# Nanobody variants against barstar

The target is a bacterial barstar (barnase inhibitor) domain-containing protein.

Target sequence: MKKSQVFNYYENSTGLPQGGDTTFVGVLPCGISDLDGLFDALSSTLSLPEYFGANWNALSDCLRDFHWLKEVIIVLVHEEVPRLPGDDLWEYLDILCECIKDWGGSEEHQFRVMFPEHGRQQISDILD

Starting nanobody, numbered sequentially like the target: EVQLVESGGGLVQAGGSLRLSCVASGIDLSDHDLAWYRQPPGNERDWVATILGEVLFYADSVKGRFTVSRDNAKNTLYLQMNSLEPEDTATYYCWDANNKIWGQGTLVTVSS

Backbone model:
Amino acid sequence: MKKSQVFNYYENSTGLPQGGDTTFVGVLPCGISDLDGLFDALSSTLSLPEYFGANWNALSDCLRDFHWLKEVIIVLVHEEVPRLPGDDLWEYLDILCECIKDWGGSEEHQFRVMFPEHGRQQISDILD
Amino acid sequence: EVQLVESGGGLVQAGGSLRLSCVASGIDLSDHDLAWYRQPPGNERDWVATILGEVLFYADSVKGRFTVSRDNAKNTLYLQMNSLEPEDTATYYCWDANNKIWGQGTLVTVSS
Repeated sequence: MKKSQVFNYYENSTGLPQGGDTTFVGVLPCGISDLDGLFDALSSTLSLPEYFGANWNALSDCLRDFHWLKEVIIVLVHEEVPRLPGDDLWEYLDILCECIKDWGGSEEHQFRVMFPEHGRQQISDILD
Repeated sequence: EVQLVESGGGLVQAGGSLRLSCVASGIDLSDHDLAWYRQPPGNERDWVATILGEVLFYADSVKGRFTVSRDNAKNTLYLQMNSLEPEDTATYYCWDANNKIWGQGTLVTVSS
């Protein structure tokens, strides 16, 4: 299966989940254009712990941990594909794919990532 | 008493289809986050699919072949399994995330 297929794609907001007792939903806004902006937005959106070091390894560790969230299902929704330089975007998307897969089969958490449908081809071109 | 009961498992040839049901009693599934898991013989339990509100999530290995749905009037979660492969052989469990309870499982055997 292609890496880009691990993500879910949505046409409009009616297909987006809402947070509740078992589900945490974080929404990553439009307008992210560099790595500092990405890490700041992720930290706020996912309530990353204060020890988050704002680098790829730290992000990967946090997304494989989630101990600070009580919800079973954790959904990261992107309002757009972040407008990062090519190598940075690839690294971000690759980390998301690996973390989603690492949670497979866990009873503690599940991790889901959503992008707008109009971003599907861009993501596929980068990851596949 | 609160129970989840899976049914619909059995022996099927590769390429075939089965529909699994998970019927709840003692609880109402209408607003719950529900999932299917499977445990292949001799292996750990793997996540298969989740229904969260109106949003459906699938494991890579089943995407395009399996469909999860619910019927609130019947208090039932379904898993439609198409294009079955021998690697799909497992005991299938439903899971209610809200109550953190498992069903007892239904065995699916896919023969080549």

All structures and changes in binding described here are predictions, not measurements.

## Leu52→Phe and Asn98→Val

The first variant swaps the binder's Leu52 in CDR2 and Asn98 in CDR3. Neither has known contacts, because the starting design cannot be placed reliably on the target. The variant is predicted to bind more weakly and is dropped. Its placement is also uncertain, so no structural explanation is available.

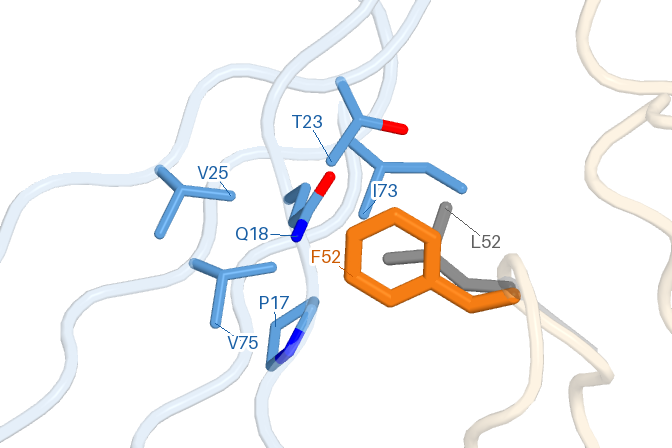
Leu52→Phe, with the old side chain in gray, the new one in orange, and target residues including Pro17, Thr23 and Ile73 in blue. These views use one predicted model apiece and draw its polar contacts as dashes; the description keeps to bonds found in a majority of the models.

## Asp33→Gly

This swap removes the side chain of Asp33 in CDR1, whose partners are likewise unknown. Predicted binding is about the same, and the starting design stays. The variant still has no dependable position on the target, so it says little about what Asp33 can contribute.

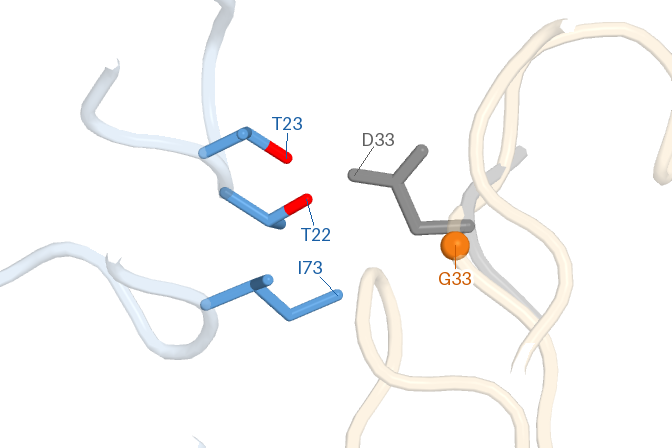
Asp33→Gly near target Thr22, Thr23 and Ile73.

## Glu54→Asn

In CDR2, Glu54, also without assignable contacts, becomes a shorter, neutral asparagine. The variant is expected to be a stronger binder and becomes the best design so far. The nanobody can now be placed on the target, although Asn54 makes no lasting contact with it. Removing a negative charge may help against this acidic target, but the contacts do not explain the gain.

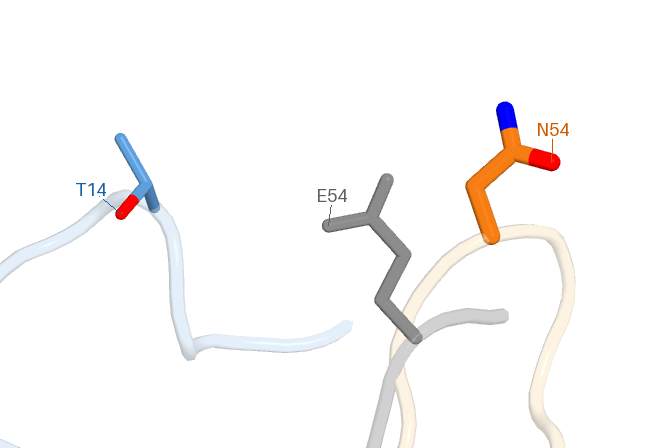
Glu54→Asn near target Thr14.

## Leu56→Thr and Ala97→Val

Leu56 in CDR2 has no consistent partner, while Ala97 in CDR3 rests against target Val72 and Ile73. With both swapped, the nanobody is predicted to bind more tightly, and the pair is carried forward.

Val97 keeps the alanine's partners and also reaches target Thr22, whereas Thr56 remains unengaged. Binder Trp95 gains contact with target Glu107, and binder Asp33 trades a hydrogen bond to target Thr23 for contact with Thr22. Binder Leu52 and Val55 leave target Pro17 and Leu16, respectively. Valine plausibly fills a hydrophobic patch better than alanine, though the two swaps are not separated.

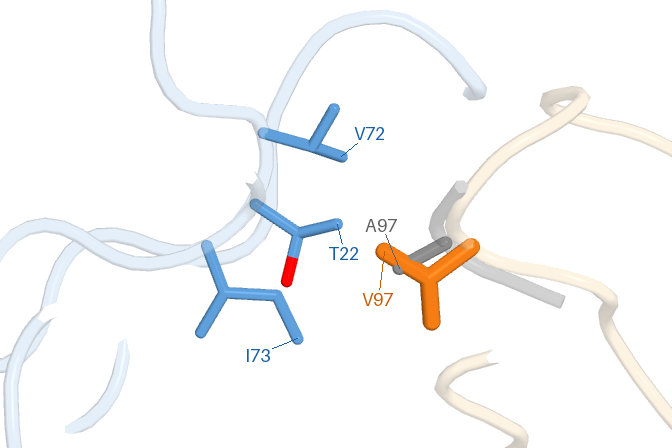
Ala97→Val beside target Thr22, Val72 and Ile73.

## Phe57→Leu and Asn99→Thr

Phe57 in CDR2 lies against target Leu16 and Pro17, and Asn99 in CDR3 has no regular contact. The double swap is expected to give a stronger binder and becomes the best design so far.

Leu57 sits against target Met114 instead, and Thr99 finds no partner. Binder Leu52 returns to target Pro17, and binder Val55 meets both Leu16 and Pro17. The gain may come from this resettling of CDR2, but it cannot be assigned to either swap.

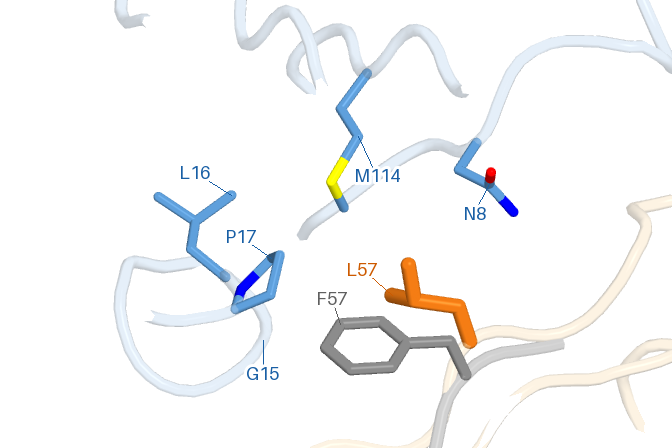
Phe57→Leu among target Asn8, Leu16, Pro17 and Met114.

## Tyr58→His

Tyr58 in CDR2, which hydrogen-bonds through its backbone to target Asn8, becomes histidine. Predicted binding is essentially unchanged, and tyrosine stays. His58 makes the same bond, probably because a main-chain interaction depends little on which ring is attached.

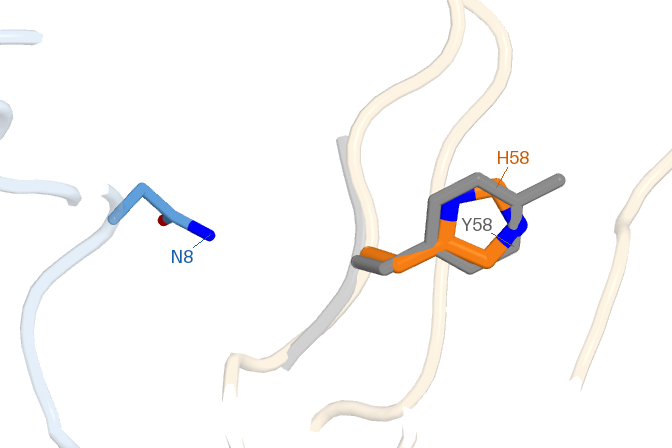
Tyr58→His beside target Asn8.

## Leu57→Phe

Binder Leu57, in contact with target Met114, reverts to phenylalanine while Thr99 remains. This variant is predicted to bind much more tightly and is carried forward.

The nanobody shifts, and the ring lies against target Asn8, Arg112 and Met114, all on strands. Binder Asp33 and Thr50 gain hydrogen bonds to target Thr23 and Gln110, respectively, and binder Leu52 reaches target Ile73. In exchange, binder Tyr37 stops packing against target Gln110, and binder Trp47 and Tyr58 release target Asn8. A broad aromatic ring probably covers this surface better than leucine, which suggests that the earlier paired gain came despite Leu57.

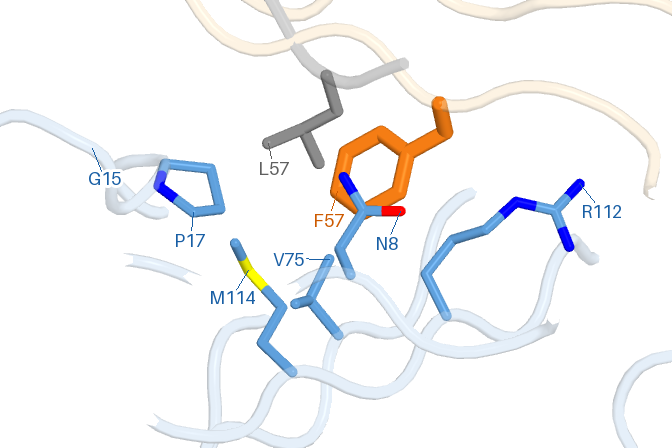
Leu57→Phe among target Asn8, Val75, Arg112 and Met114.

## Gly53→Pro and Lys100→Arg

Gly53 in CDR2 has no lasting contact, and Lys100 in CDR3 only grazes target Val72. Swapping both is expected to make a stronger binder, and this is now the best design so far.

Arg100 hydrogen-bonds to the backbone of target Glu107. Pro53 has no partner itself, but its neighbor Asn54 now bonds to the backbone of target Leu16, which binder Val55 leaves. Binder Asp33 gains contact with target Ile73 as binder Leu52 draws back from it. Arginine's reach and a stiffening of CDR2 by proline could each contribute.

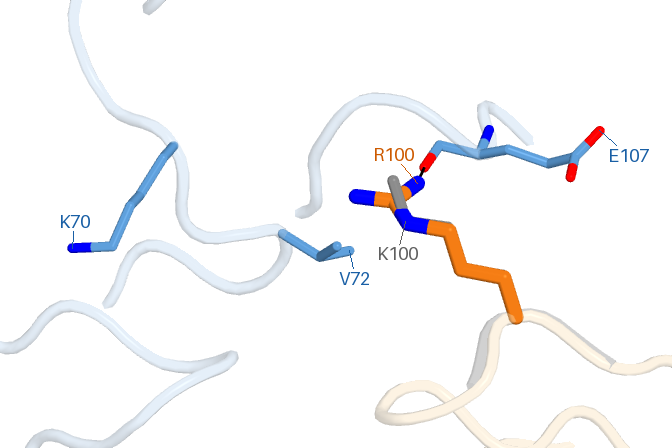
Lys100→Arg near target Lys70, Val72 and Glu107.

## Asn54→Glu and Thr99→Asn

These swaps restore two starting residues, replacing binder Asn54, bonded to the backbone of target Leu16, and the unengaged Thr99. The variant is predicted to bind about as tightly and is not adopted.

Glu54 lies along target Leu16, Pro17 and Gln18 and bonds to the Gln18 backbone, while Asn99 stays free. One backbone bond may simply substitute for another. The earlier advantage of asparagine at position 54 seems to depend on the surrounding design.

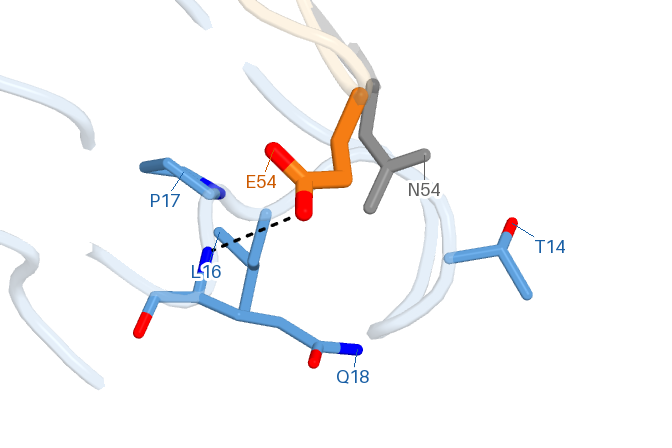
Asn54→Glu beside target Leu16, Pro17 and Gln18.

## Leu52→Asn

Binder Leu52, which only brushes target Pro17, Thr23 and Ile73, becomes a polar residue of similar size. The result is expected to be a much weaker binder, so leucine stays. Asn52 does sit against target Pro17, but an amide is probably costly to bury among largely nonpolar neighbors. Even a light contact can matter.

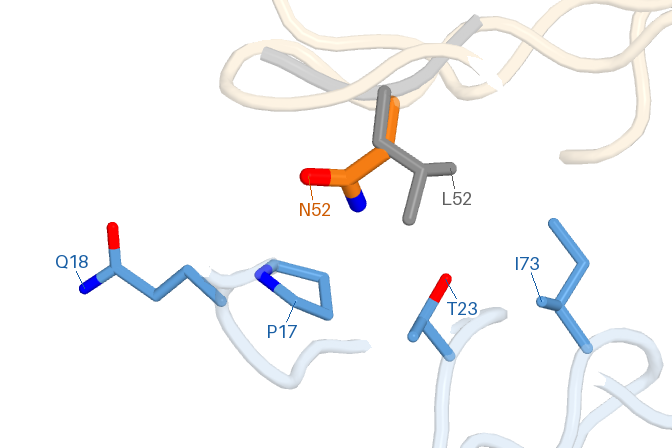
Leu52→Asn among target Pro17, Gln18, Thr23 and Ile73.

## Leu52→Gly and Val97→Ala

This variant trims binder Leu52, at the edge of target Pro17, Thr23 and Ile73, and binder Val97, which covers target Thr22, Val72 and Ile73. It is predicted to bind far more weakly and is discarded.

Gly52 has no consistent contact, and Ala97 retains only target Val72. Binder Asn54, Thr56 and Lys63 lose hydrogen bonds to target Leu16, Asn8 and Gln5, respectively, although binder Asp60 now meets Gln5. Lost hydrophobic bulk is the likely cause, with each swap's share unknown.

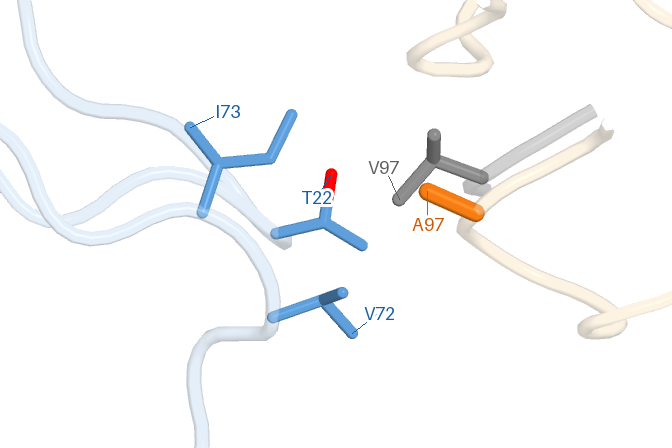
Val97→Ala beside target Thr22, Val72 and Ile73.

## Asn54→Val

Valine replaces binder Asn54, the hydrogen-bond partner of the target Leu16 backbone. No appreciable change in binding is predicted, and asparagine is retained. Val54 rests against Leu16 instead, so nonpolar contact may make up for the missing bond.

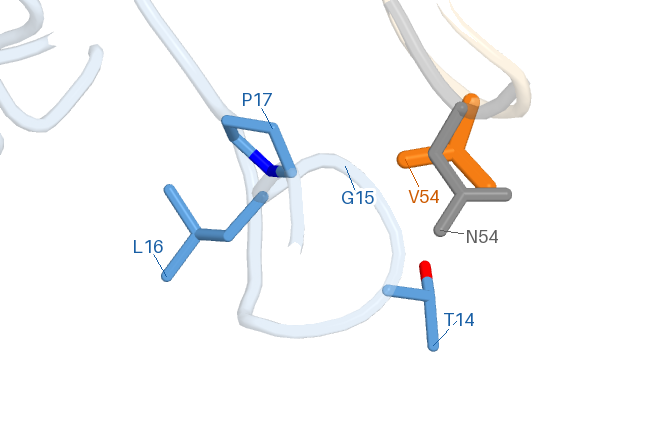
Asn54→Val near target Thr14, Gly15, Leu16 and Pro17.

## Val55→Ser

Val55 in CDR2, which leans on target Pro17, becomes a small, polar serine. A much weaker binder is expected, and the swap is rejected.

Ser55 holds no lasting contact, and the nanobody moves. Binder Asp33 loses target Thr23 and Ile73, and binder Tyr37 shifts its packing from target Gly105 to Gln110. Binder Arg45 and Phe57 pick up target Gly105 and Pro17, respectively. The fit of valine against the proline ring appears to help set the whole orientation.

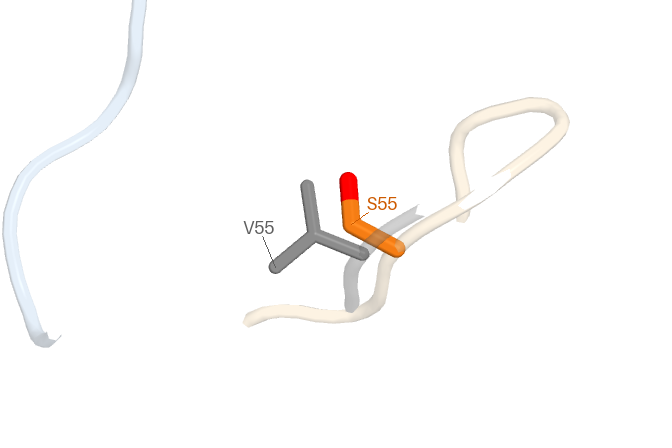
Val55→Ser, with the old binder laid onto the new pose and no target residue close enough to draw.

## Leu52→Phe

Binder Leu52, lightly touching target Pro17, Thr23 and Ile73, again becomes phenylalanine, this time alone. The variant is predicted to bind much more weakly and is set aside.

The ring contacts those residues more fully, and binder Phe57 and Asp60 gain target Pro17 and Gln5, respectively. However, binder Asp33 leaves target Ile73, and binder Tyr37 and Thr56 lose their hydrogen bonds to target Ser106 and Asn8. The larger side chain may act as a wedge, adding local contact at the expense of the wider fit.

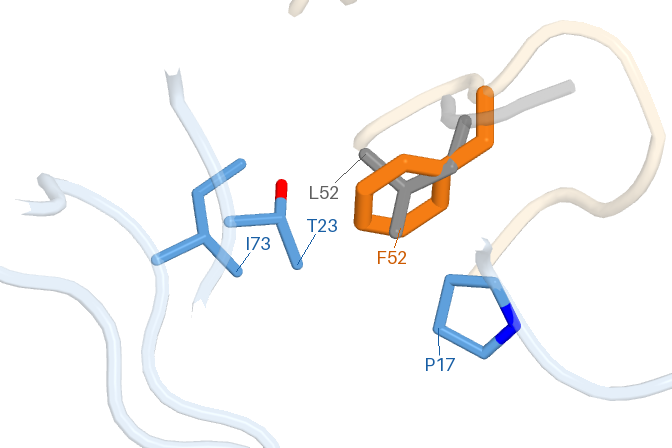
Leu52→Phe among target Pro17, Thr23 and Ile73.

## Asp28→Thr and Leu52→Gly

Asp28 in CDR1 has no regular partner, while binder Leu52 skims target Pro17, Thr23 and Ile73. With both replaced, the nanobody is expected to be a far weaker binder, and neither swap is kept.

Neither new residue engages the target, and binder Tyr37 loses its bond to the backbone of target Ser106. A gap left at position 52 is the likelier cause, given the other results there, but Thr28 is not tested alone.

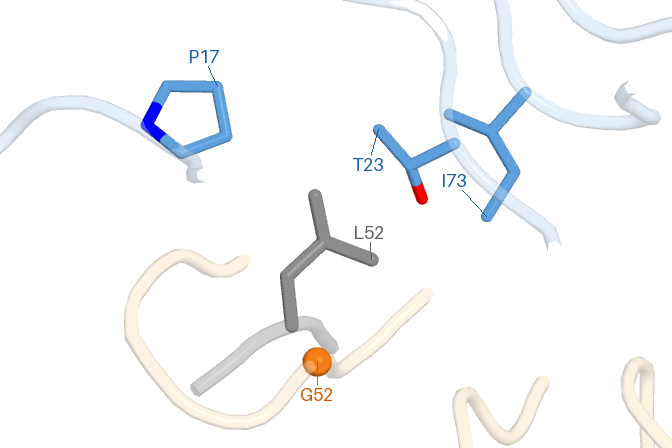
Leu52→Gly near target Pro17, Thr23 and Ile73.

## Thr50→Tyr and Asn54→Ser

Both original CDR2 residues form hydrogen bonds, Thr50 to target Gln110 and Asn54 to the backbone of target Leu16. Predicted binding is much weaker after the two swaps, and the best design so far stands.

Ser54 preserves its bond, whereas Tyr50 presses against target Ile73 and Gln110 without one. Binder Tyr37 also loses its bond to Gln110, binder Asp33 slips from target Thr23 and Ile73 toward Thr22, and binder Lys63 approaches the like-charged target Arg112. Since position 54 accepts other residues, crowding by tyrosine is the more plausible explanation.

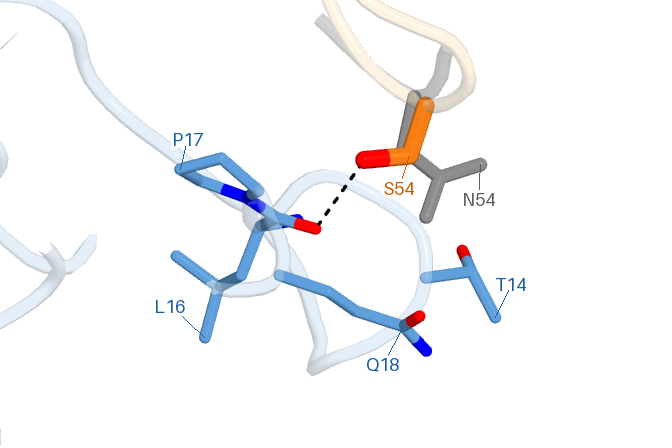
Asn54→Ser near target Thr14, Leu16, Pro17 and Gln18.

## Val55→Glu

A charged glutamate takes the place of binder Val55, which rests on target Pro17. This variant is predicted to bind far more weakly, and valine stays.

Glu55 only grazes target Gln18, and the nanobody shifts. As with serine, binder Asp33 loses target Thr23 and Ile73, and binder Tyr37 moves from target Gly105 onto Gln110. Binder Glu44 and Arg45 meet target Lys101 and Gly104, respectively. Both polar replacements abandon Pro17, suggesting a need for nonpolar contact here.

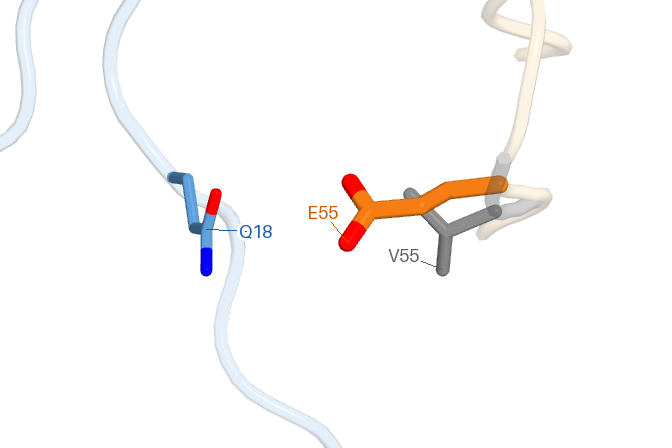
Val55→Glu near target Gln18, with the old binder laid onto the new pose.

## Val97→Arg

Binder Val97, seated on target Thr22, Val72 and Ile73, becomes arginine. The variant is expected to be a much weaker binder and is dropped. It can no longer be positioned reliably, so its contacts are unknown. A long, charged side chain probably cannot fit this compact, mostly hydrophobic patch.

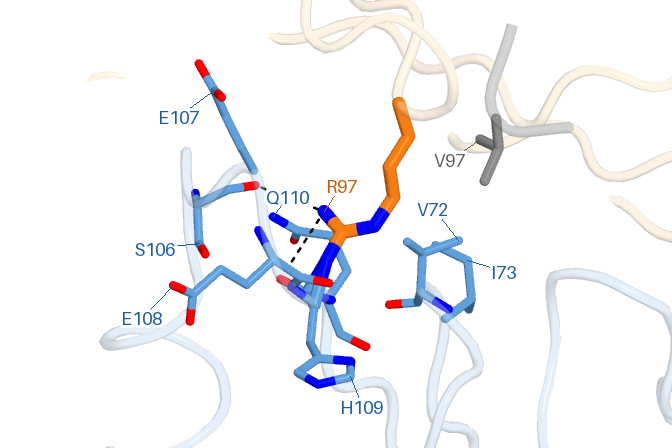
Val97→Arg with target residues including Val72, Ile73, Glu107 and Gln110.

## Asp33→Gln and Phe57→Leu

Binder Asp33 hydrogen-bonds to target Thr22 and Thr23 and touches Ile73, while binder Phe57 spans target Asn8, Val75, Arg112 and Met114. The double variant is predicted to bind more weakly and is not kept.

In a shifted pose, Gln33 holds only target Thr22, and Leu57 just reaches target Gly15, Pro17 and Met114. Binder Thr50 loses its bond to target Gln110. Binder Tyr37 trades target Gly105 and Ser106 for packing against Gln110 and a bond to Arg112, and binder Arg45 meets Gly105. The loss fits the earlier advantage of phenylalanine over leucine, though the longer Gln33 may also contribute.

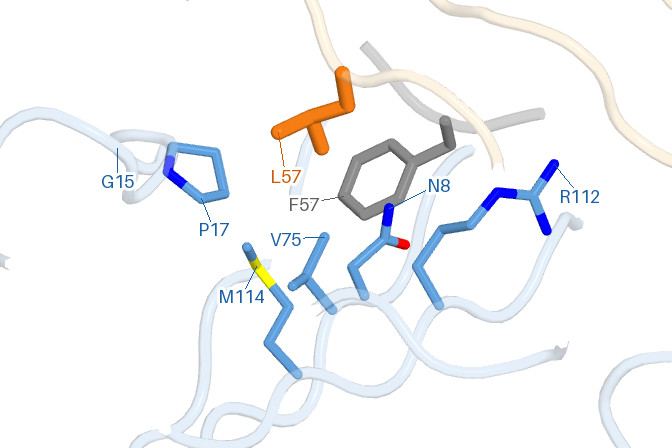
Phe57→Leu among target Asn8, Pro17, Val75, Arg112 and Met114.

## The final design

The best design overall is the variant that introduces Gly53→Pro and Lys100→Arg. It also carries Glu54→Asn, Leu56→Thr, Ala97→Val and Asn99→Thr. It is predicted to bind much more tightly than the starting nanobody, and its interface is modelled with confidence.

Final sequence: EVQLVESGGGLVQAGGSLRLSCVASGIDLSDHDLAWYRQPPGNERDWVATILPNVTFYADSVKGRFTVSRDNAKNTLYLQMNSLEPEDTATYYCWDVNTRIWGQGTLVTVSS

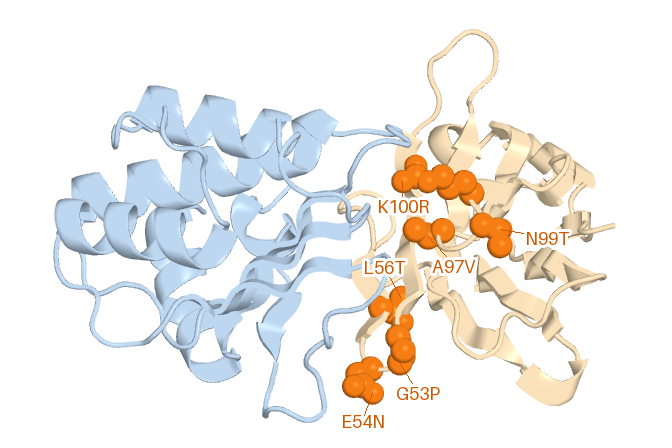
The final complex, with the target in pale blue, the binder in pale orange, and side chains that differ from the start as orange spheres.

## What this target wants from a binder

The predictions favor hydrophobic side chains of closely matched size. Binder position 57 suits an aromatic ring lying across target Asn8, Val75, Arg112 and Met114. Valine suits position 97, against target Thr22, Val72 and Ile73, and position 55, against target Pro17. Position 52 favors leucine over smaller, polar or aromatic alternatives, despite its light contact.

Hydrogen bonds surround these contacts in the model. Short polar side chains appear to suit binder positions 33 and 50, where aspartate bonds to target Thr22 and Thr23, and threonine to target Gln110. Binder Tyr37, Trp95, Arg100 and Trp102 hold the target loop from Gly105 to Glu107, and the backbone of binder Thr56 bonds to target Asn8, though none of these is tested alone. Binder position 54 is more forgiving, and position 58 accepts histidine in an intermediate design.

The predictions argue against polar residues at binder positions 52 and 55, a long charged residue at 97, leucine in place of the ring at 57, and bulky rings at 52 and probably 50. Extra contact at one position is best avoided when it costs hydrogen bonds across the rest of the interface.